Designing a nanobody against a SpoIIAA-like protein

The surface that the nanobody covers on this SpoIIAA-like protein from Alphaproteobacteria lies mostly toward the C-terminal end of the chain. It takes in a strand, helical segments and neighbouring loops, and mixes aromatic and aliphatic side chains with charged ones. All structures and binding effects described here are computed predictions, not measurements.

Target sequence: MTFTVTHDPANFAACLTHVGPVDAEEILASRQELREVAVSRSVRGVLINISDATITAEPVQIIDNVQGLVDELAPGTKLAFVSKAADQETVSMIVATVAHSSGRKVGQFHELEKALGWIRLDWDAAVAAGFVPIAN

Starting nanobody: EVQLQESGGGLVQAGGSLRLSCAASGRTFSTYIFGWFRQAPGKEREFVAEINWEEGGTYYADSVKGRFTISRDNAKNTVYLQMNSLKPEDTAVYYCAALTSRDYPEVYWGQGTQVTVSS

Modelled complex:
């Protein structure tokens, strides 16, 4: 079991990276560490990178774990999954289920930098910093 | 730099449908969000819907969930808002907006299109 949790303050993100097989035990352990980082910091989003992972846990176990994590995060905290194209169907189902049940913004990406960029985005922050209507 | 042009507004009876279009032109980026906002007379501009351009995820204001659908056509650089079961309360100027993920967030707005729902 190999995972790493980091804080990326420049992107306002708590990042979890899995490498190799990911079973239910690793999902539970990594959720606990990710929650500690995400709660103790002022993050806009939580990122779960499984691009180098092989998911061996059942989808329902992943969904339950992610829902438990989301319940402990501040309202408005985004959730991003970074995955390889081969996992698209499975991850899309997880994303849709978590988004529906939690009402949160949940995104799926195939490149880490795109997910981090999306986490930085905030309509309210961008409007507060400077609103410039585009004239046609 | 992104330029946005809305179309498809008009007058419709309550219970009817409209489809708004927002054509994006200029240089676009691989990571950004498109949104629809609306502003009724005497009220503040409010969020309606958004779509993540790259992965297609959508999010809606509670007041429009189940009635409105945001979608995209990547080939045309166009975002749509399908509005069904329209109510007089949906009467507003509808604005298309783009939020980019470059070095810092920037918001680009269209000029707006009027939607009027008569009872």
């Amino acid at each position: 079991m190999t995972f790493t949790v980091t804080h990326d303050p420049a992107n306002f993100a708590a990042c979890l990276t899995h490498v190799g097989p990911v079973d239910a035990e690793e999902i539970l352990a990594s959720r606990q560490e990710l929650r500690e980082v995400a709660v103790s910091r002022s993050v806009r989003g939580v990122l779960i990178n499984i691009s180098d992972a092989t998911i061996t846990a059942e989808p329902v176990q992943i969904i339950d774990n992610v829902q438990g994590l989301v319940d402990e995060l501040a309202p408005g905290t985004k959730l991003a999954f970074v995955s390889k194209a081969a996992d698209q169907e499975t991850v899309s189902m997880i994303v849709a289920t978590v988004a529906h049940s939690s009402g949160r913004k949940v995104g799926q990406f195939h490149e880490l930098e795109k997910a981090l960029g999306w986490i930085r985005l905030d309509w309210d922050a961008a409007v507060a910093a400077g609103f410039v209507p585009i004239a046609n | 730099e992104v330029q946005l042009q809305e179309s498809g507004g008009g007058l419709v009876q309550a219970g009817g449908s409209l489809r708004l279009s927002c054509a994006a032109s200029g240089r676009t980026f691989s990571t950004y969000i498109f949104g629809w906002f609306r502003q009724a007379p005497g009220k503040e501009r409010e969020f309606v819907a958004e779509i993540n351009w790259e992965e297609g995820g959508t999010y809606y204001a509670d007041s429009v969930k189940g009635r409105f659908t945001i979608s995209r056509d990547n080939a045309k650089n166009t975002v749509y808002l399908q509005m069904n079961s329209l109510k007089p309360e949906d009467t507003a100027v509808y604005y298309c907006a783009a939020l980019t993920s470059r070095d810092y967030p920037e918001v680009y707005w269209g000029q707006g299109t009027q939607v009027t729902v008569s009872s």

Numbering runs sequentially along each chain rather than by an antibody scheme. Each trial is made on the working design, the best so far, and compared with it.

Trial 1 makes p.Tyr32Ile in CDR1. The starting nanobody cannot be placed reliably on the target, so its tyrosine has no contacts to assign. The replacement is predicted to be beneficial and enters the working design. The nanobody now has a defined pose, but its Ile32 makes no consistent contact with the target, so the effect may be indirect, perhaps through the shape of the loop.

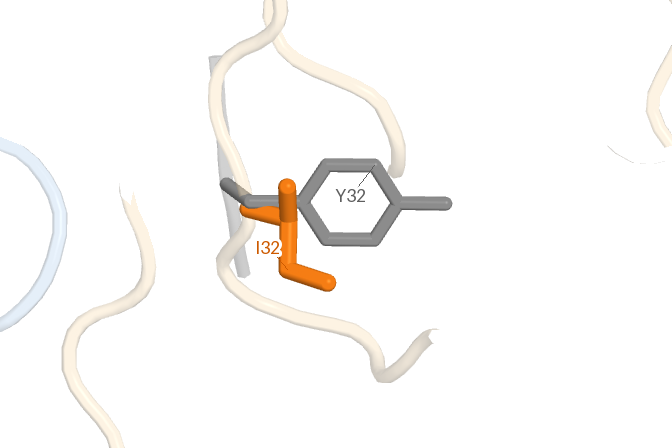
The site of p.Tyr32Ile, with the old side chain gray and the new one orange; target residues, blue in close-ups, are too distant to appear here. Throughout, dashed lines are the polar contacts of just the one model drawn; the description keeps to bonds found in a majority of the models.

Trial 2 is p.Thr31Val + p.Glu54Val. Binder Thr31 rests against target Gly117, while Glu54 in CDR2 forms a salt bridge with target Lys114. The variant is expected to be a much weaker binder. Its placement becomes uncertain. Valine cannot pair with the lysine's charge, a plausible cost, though the two replacements cannot be separated.

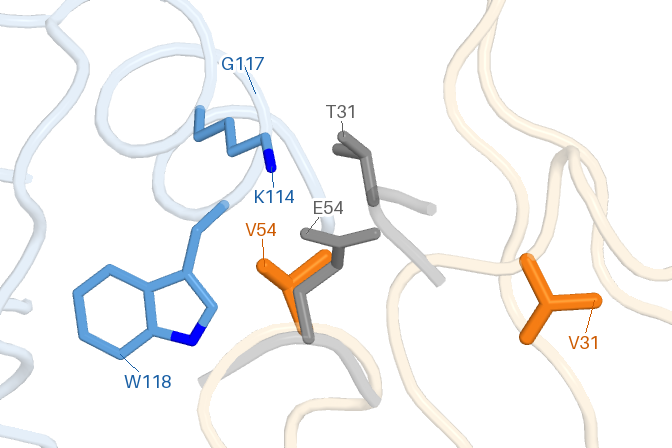
The p.Thr31Val + p.Glu54Val variant superposed on the earlier pose, with target Lys114, Gly117 and Trp118.

In trial 3, p.Ile33Leu alters a CDR1 residue that lies against target Trp118, Leu121 and Trp123. This is predicted to destabilize the complex. No reliable pose emerges. Both side chains are hydrophobic and equal in size, so the different branching may matter in this setting.

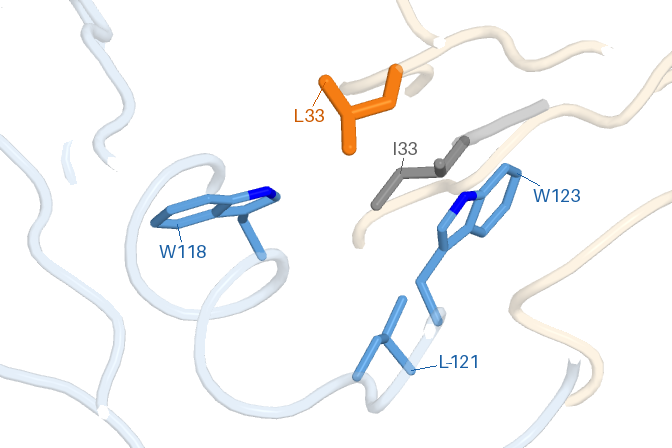
The p.Ile33Leu replacement beside target Trp118, Leu121 and Trp123.

Trial 4 tests p.Tyr59Trp in CDR2, where the tyrosine hydrogen-bonds to the backbone of target Gly103 and leans on target Lys105. The replacement is predicted to be damaging. The new contacts cannot be read with confidence, but tryptophan lacks the hydroxyl, and its larger ring probably cannot reproduce that bond.

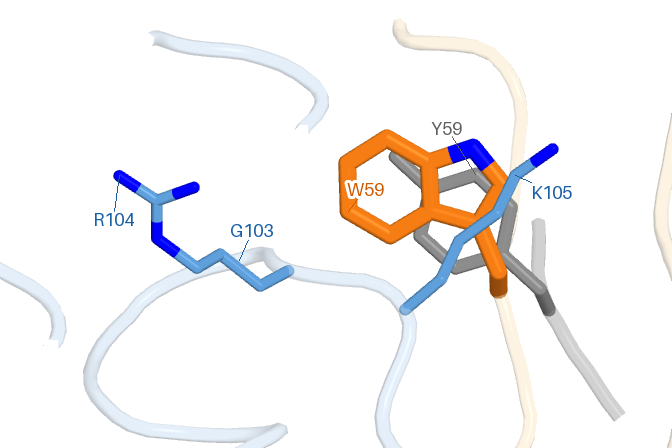
The p.Tyr59Trp replacement with target Gly103, Arg104 and Lys105.

Trial 5 combines p.Ile33Thr + p.Val107Ala. Binder Ile33 meets target Trp118, Leu121 and Trp123, and Val107 in CDR3 touches target Trp123 and Ala126. A weaker binder is expected. The pose is unresolved; both replacements remove hydrocarbon from around target Trp123, and either could be responsible.

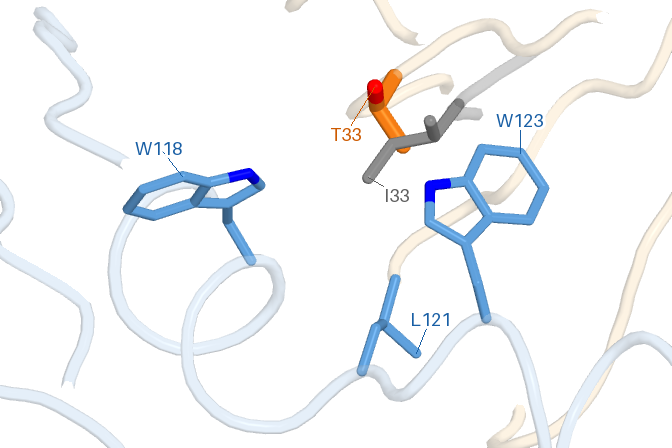
A view of p.Ile33Thr with target Trp118, Leu121 and Trp123.

Trial 6 brings p.Ile33Arg + p.Glu55Asp. The binder's isoleucine covers that same hydrophobic patch, and its Glu55 lies along target Phe109. Together they are predicted to be strongly deleterious. The nanobody has no dependable placement. A long, charged arginine probably suits the patch poorly, and the shorter aspartate may also lose the phenylalanine.

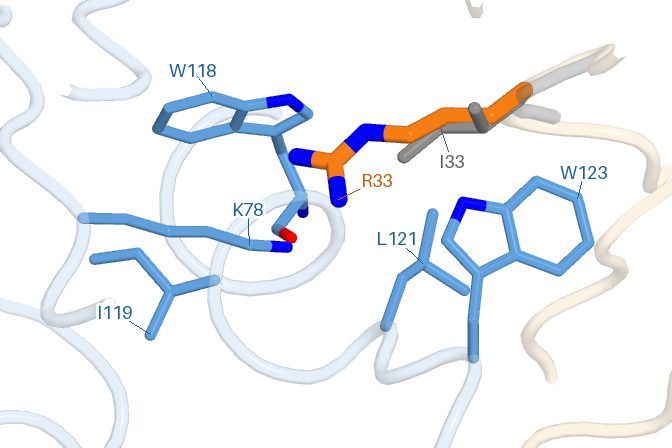
The p.Ile33Arg replacement superposed on the earlier pose, with target Lys78, Trp118, Ile119, Leu121 and Trp123.

Trial 7 is p.Glu54Asp + p.Thr100Asp. Binder Glu54 pairs with target Lys114, while Thr100 in CDR3 only grazes target Leu121. The pair is predicted to stabilize the complex greatly, and both replacements are carried forward. Binder Asp54 keeps the salt bridge, and Asp100 remains peripheral. The contact changes lie elsewhere: binder Tyr104 gains a hydrogen bond to target Arg44 and settles against target Arg120 and Leu121, while binder Ile33 leaves target Trp118. A better seated CDR3 is a reasonable explanation, but neither aspartate can be credited alone.

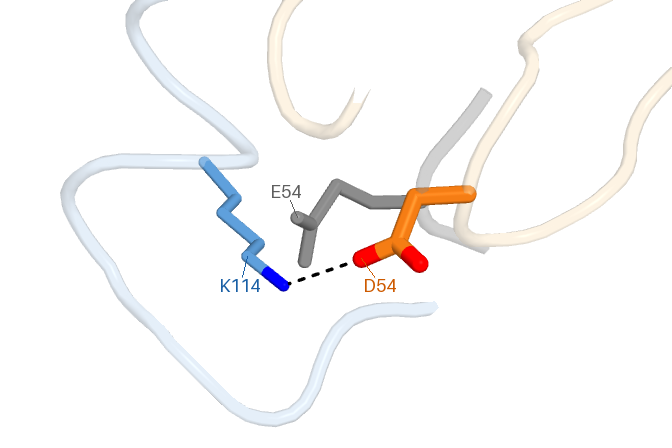
The p.Glu54Asp replacement next to target Lys114.

Trial 8 changes CDR3 with p.Leu99Val + p.Tyr104Thr. The leucine contacts target Leu121 and Trp123. The tyrosine lies across target Arg120, Leu121, Asp122 and Ala126, hydrogen-bonding to the target's Arg44 and Asp122 backbone. This variant is expected to be a far weaker binder. Its Val99 keeps the leucine's partners, but Thr104 has no lasting contact. Binder Ile33 also loses target Trp123, and binder Ser101 loses target Gly117. New contacts, from binder Phe37 and Trp109 to target Val127 and a hydrogen bond from binder Glu50 to target Trp118, apparently fail to compensate. Losing the tyrosine is the likeliest cost.

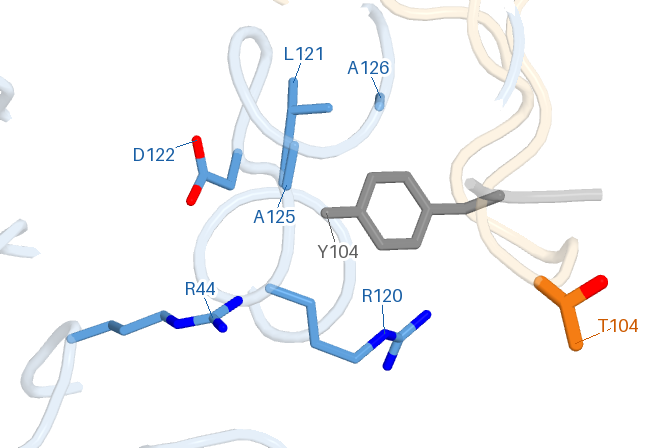
The p.Tyr104Thr replacement among target Arg44, Arg120, Leu121, Asp122, Ala125 and Ala126.

In trial 9 the replacements are p.Ile33Lys + p.Tyr104Val. Binder Ile33 now touches target Leu121 and Trp123, and binder Tyr104 holds the network just described. The combination is predicted to be severely damaging. No pose can be trusted. Charge on the hydrophobic patch and removal of the tyrosine's ring and hydroxyl could both contribute.

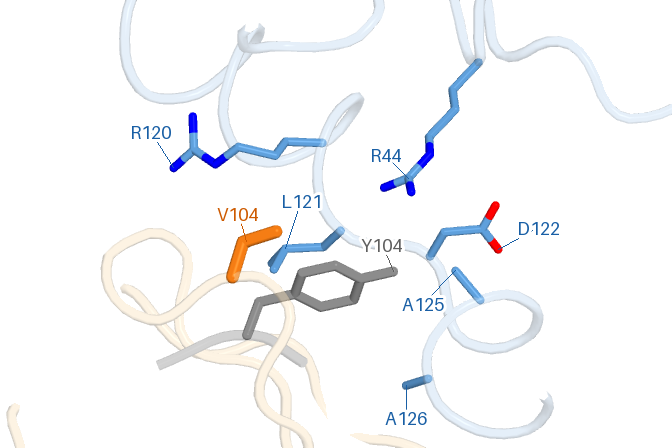
A view of p.Tyr104Val with target Arg44, Arg120, Leu121, Asp122, Ala125 and Ala126.

Trial 10 makes p.Phe34Met, at a CDR1 residue that only brushes target Trp123. The replacement is predicted to be neutral, and the working design keeps phenylalanine. Methionine makes the same marginal contact, suggesting that either hydrophobic side chain serves here.

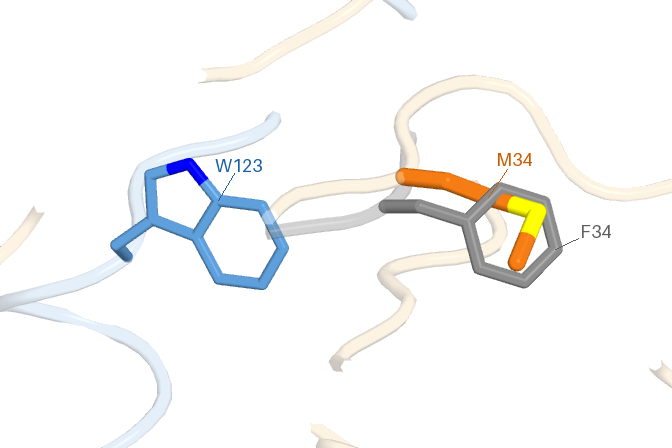
The p.Phe34Met replacement near target Trp123.

Trial 11, p.Phe34Met + p.Tyr104Ser, changes that marginal phenylalanine along with the tyrosine that links target Arg44 to the region around target Asp122. It is predicted to destabilize the complex greatly. The pose shifts and binder Ile33 regains target Trp118, but binder Ser104 finds no consistent partner and Met34 stays marginal. Since the methionine alone is predicted to be tolerated, the loss points to position 104, where serine is probably too short to reach the tyrosine's partners.

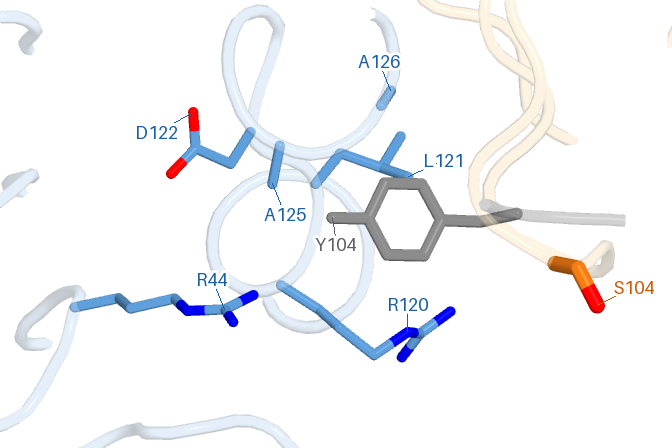
The p.Tyr104Ser replacement with target Arg44, Arg120, Leu121, Asp122, Ala125 and Ala126.

Trial 12 is p.Ile33Met + p.Gly35Phe, both in CDR1. The isoleucine sits on target Leu121 and Trp123, and the glycine just reaches that tryptophan. A much weaker binder is expected. Its position on the target is uncertain. A phenyl ring may fill space that the tryptophan needs, although methionine could share the blame.

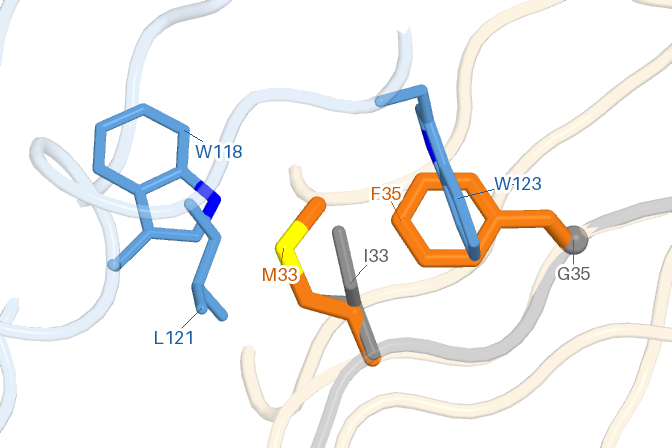
The p.Ile33Met + p.Gly35Phe variant superposed on the earlier pose, with target Trp118, Leu121 and Trp123.

Trial 13 makes p.Gly35Asp alone, at the same glycine bordering target Trp123. It is predicted to be highly deleterious. There is no reliable pose to inspect, but adding bulk and charge beside the indole ring is a likely cause.

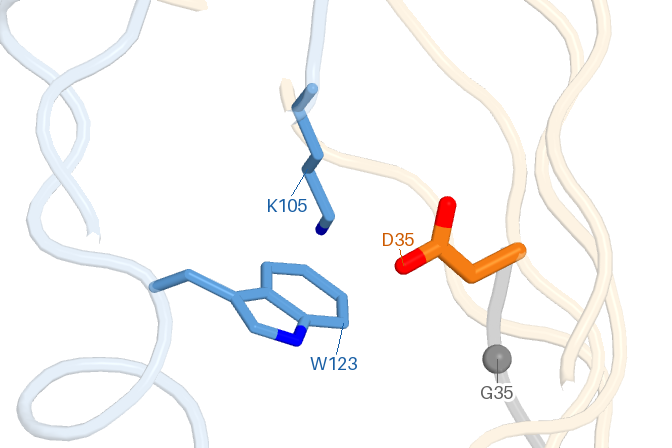
The p.Gly35Asp replacement with target Lys105 and Trp123.

Trial 14 joins p.Ile33Leu + p.Tyr104Asp. The isoleucine contacts target Leu121 and Trp123, while the tyrosine engages target Arg44, Arg120, Leu121, Asp122 and Ala126. The pair is predicted to be damaging. In a shifted pose, binder Leu33 retains only target Trp123, and binder Asp104 skims target Arg120. Binder Pro105 loses target Ala126, while binder Arg45 and Trp109 pick up target Phe131. A negative charge seems no substitute for the tyrosine, even near arginines, though the leucine's share is unknown.

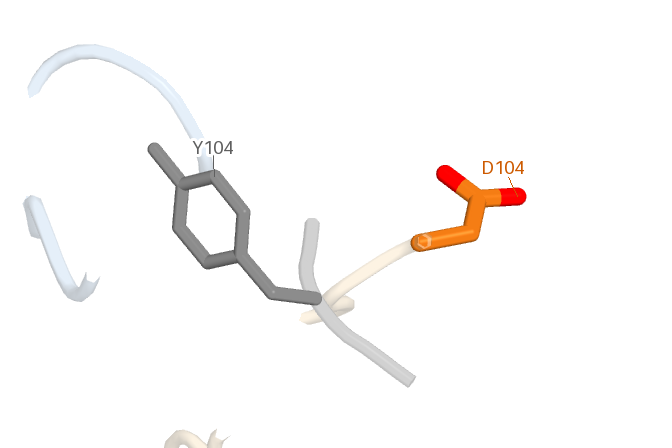
The site of p.Tyr104Asp, with the earlier binder superposed on the new pose and no target residue near enough to draw.

Trial 15 tests p.Gly35Leu + p.Asn52Leu. Binder Gly35 borders target Trp123, and Asn52 in CDR2 rests on target Trp118. These are predicted to destabilize the complex severely. The variant cannot be placed with confidence. Crowding at position 35 would fit all the variants tried there, but an effect of losing the asparagine cannot be excluded.

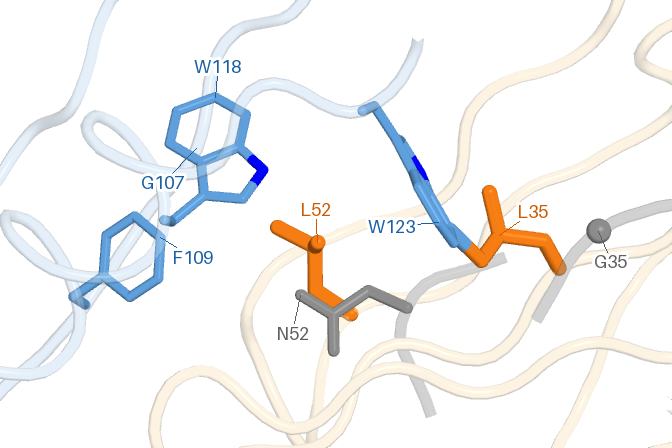
The p.Gly35Leu + p.Asn52Leu replacements with target Gly107, Phe109, Trp118 and Trp123.

Trial 16 is p.Ile33Leu + p.Gly57Asn. Binder Ile33 lies on target Leu121 and Trp123, while Gly57 in CDR2 has no regular target partner. The combination is predicted to be strongly advantageous and becomes the working design. Binder Leu33 keeps the isoleucine's partners, and binder Asn57 fits against target Gly107 and hydrogen-bonds to the backbone of target Gln108. Binder Ser101 loses target Gly117, and binder Tyr104 loses its packing against target Asp122 while keeping the backbone bond. The new hold on the target's strand is the likelier source of the gain, given the predicted cost of leucine alone in trial 3. That was an earlier background, however, and the asparagine is never tested alone.

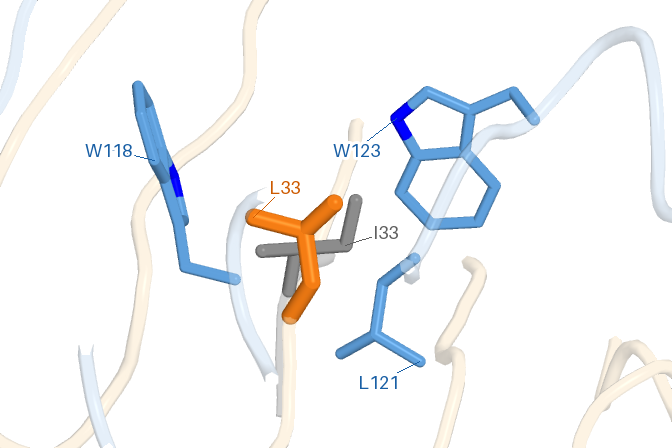
A view of p.Ile33Leu with target Trp118, Leu121 and Trp123.

The best design overall carries p.Tyr32Ile + p.Ile33Leu + p.Glu54Asp + p.Gly57Asn + p.Thr100Asp. It has a confidently modelled interface and is expected to be a much stronger binder than the starting nanobody.

Final sequence: EVQLQESGGGLVQAGGSLRLSCAASGRTFSTILFGWFRQAPGKEREFVAEINWDEGNTYYADSVKGRFTISRDNAKNTVYLQMNSLKPEDTAVYYCAALDSRDYPEVYWGQGTQVTVSS

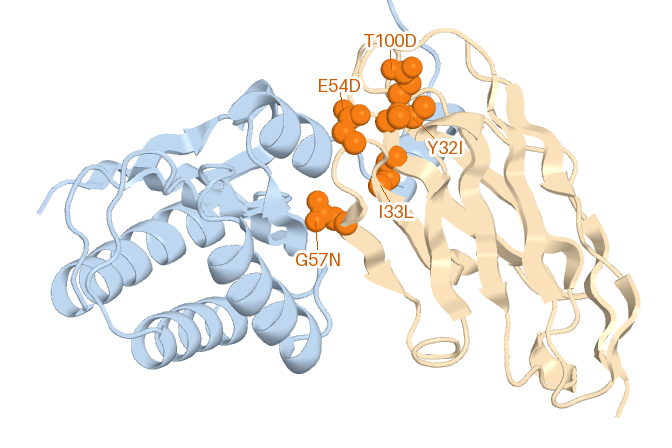
The whole final complex, with the target pale blue, the binder pale orange and side chains that differ from the start as orange spheres.

For this target, the predictions favor a hydrophobic enclosure around its Trp123. Binder Leu33, framework Phe37 and Phe47, and CDR3 Ala97, Leu99 and Val107 line it, while binder Glu50 hydrogen-bonds to the tryptophan and forms a salt bridge with target Lys105. Binder position 33 does best with isoleucine or leucine, depending on background, and position 35 with glycine, probably to leave room. At binder position 104 they favor tyrosine, which combines broad packing with hydrogen bonds to target Arg44 and the backbone of target Arg120 and Asp122.

Along CDR2, the favored design has an acidic residue at 54 facing target Lys114, asparagine at 57 reaching the backbone of target Gln108, and tyrosine at 59 bonding to the backbone of target Gly103. Binder Ile32 is favored despite lacking a steady contact, and binder Asp100 is supported only together with Asp54. The predictions argue against adding a side chain at binder position 35, shrinking the tyrosine at 104 or putting tryptophan at 59. Less directly, since these come only in combinations, they also disfavor polar or charged residues at 33 and loss of the acid at 54.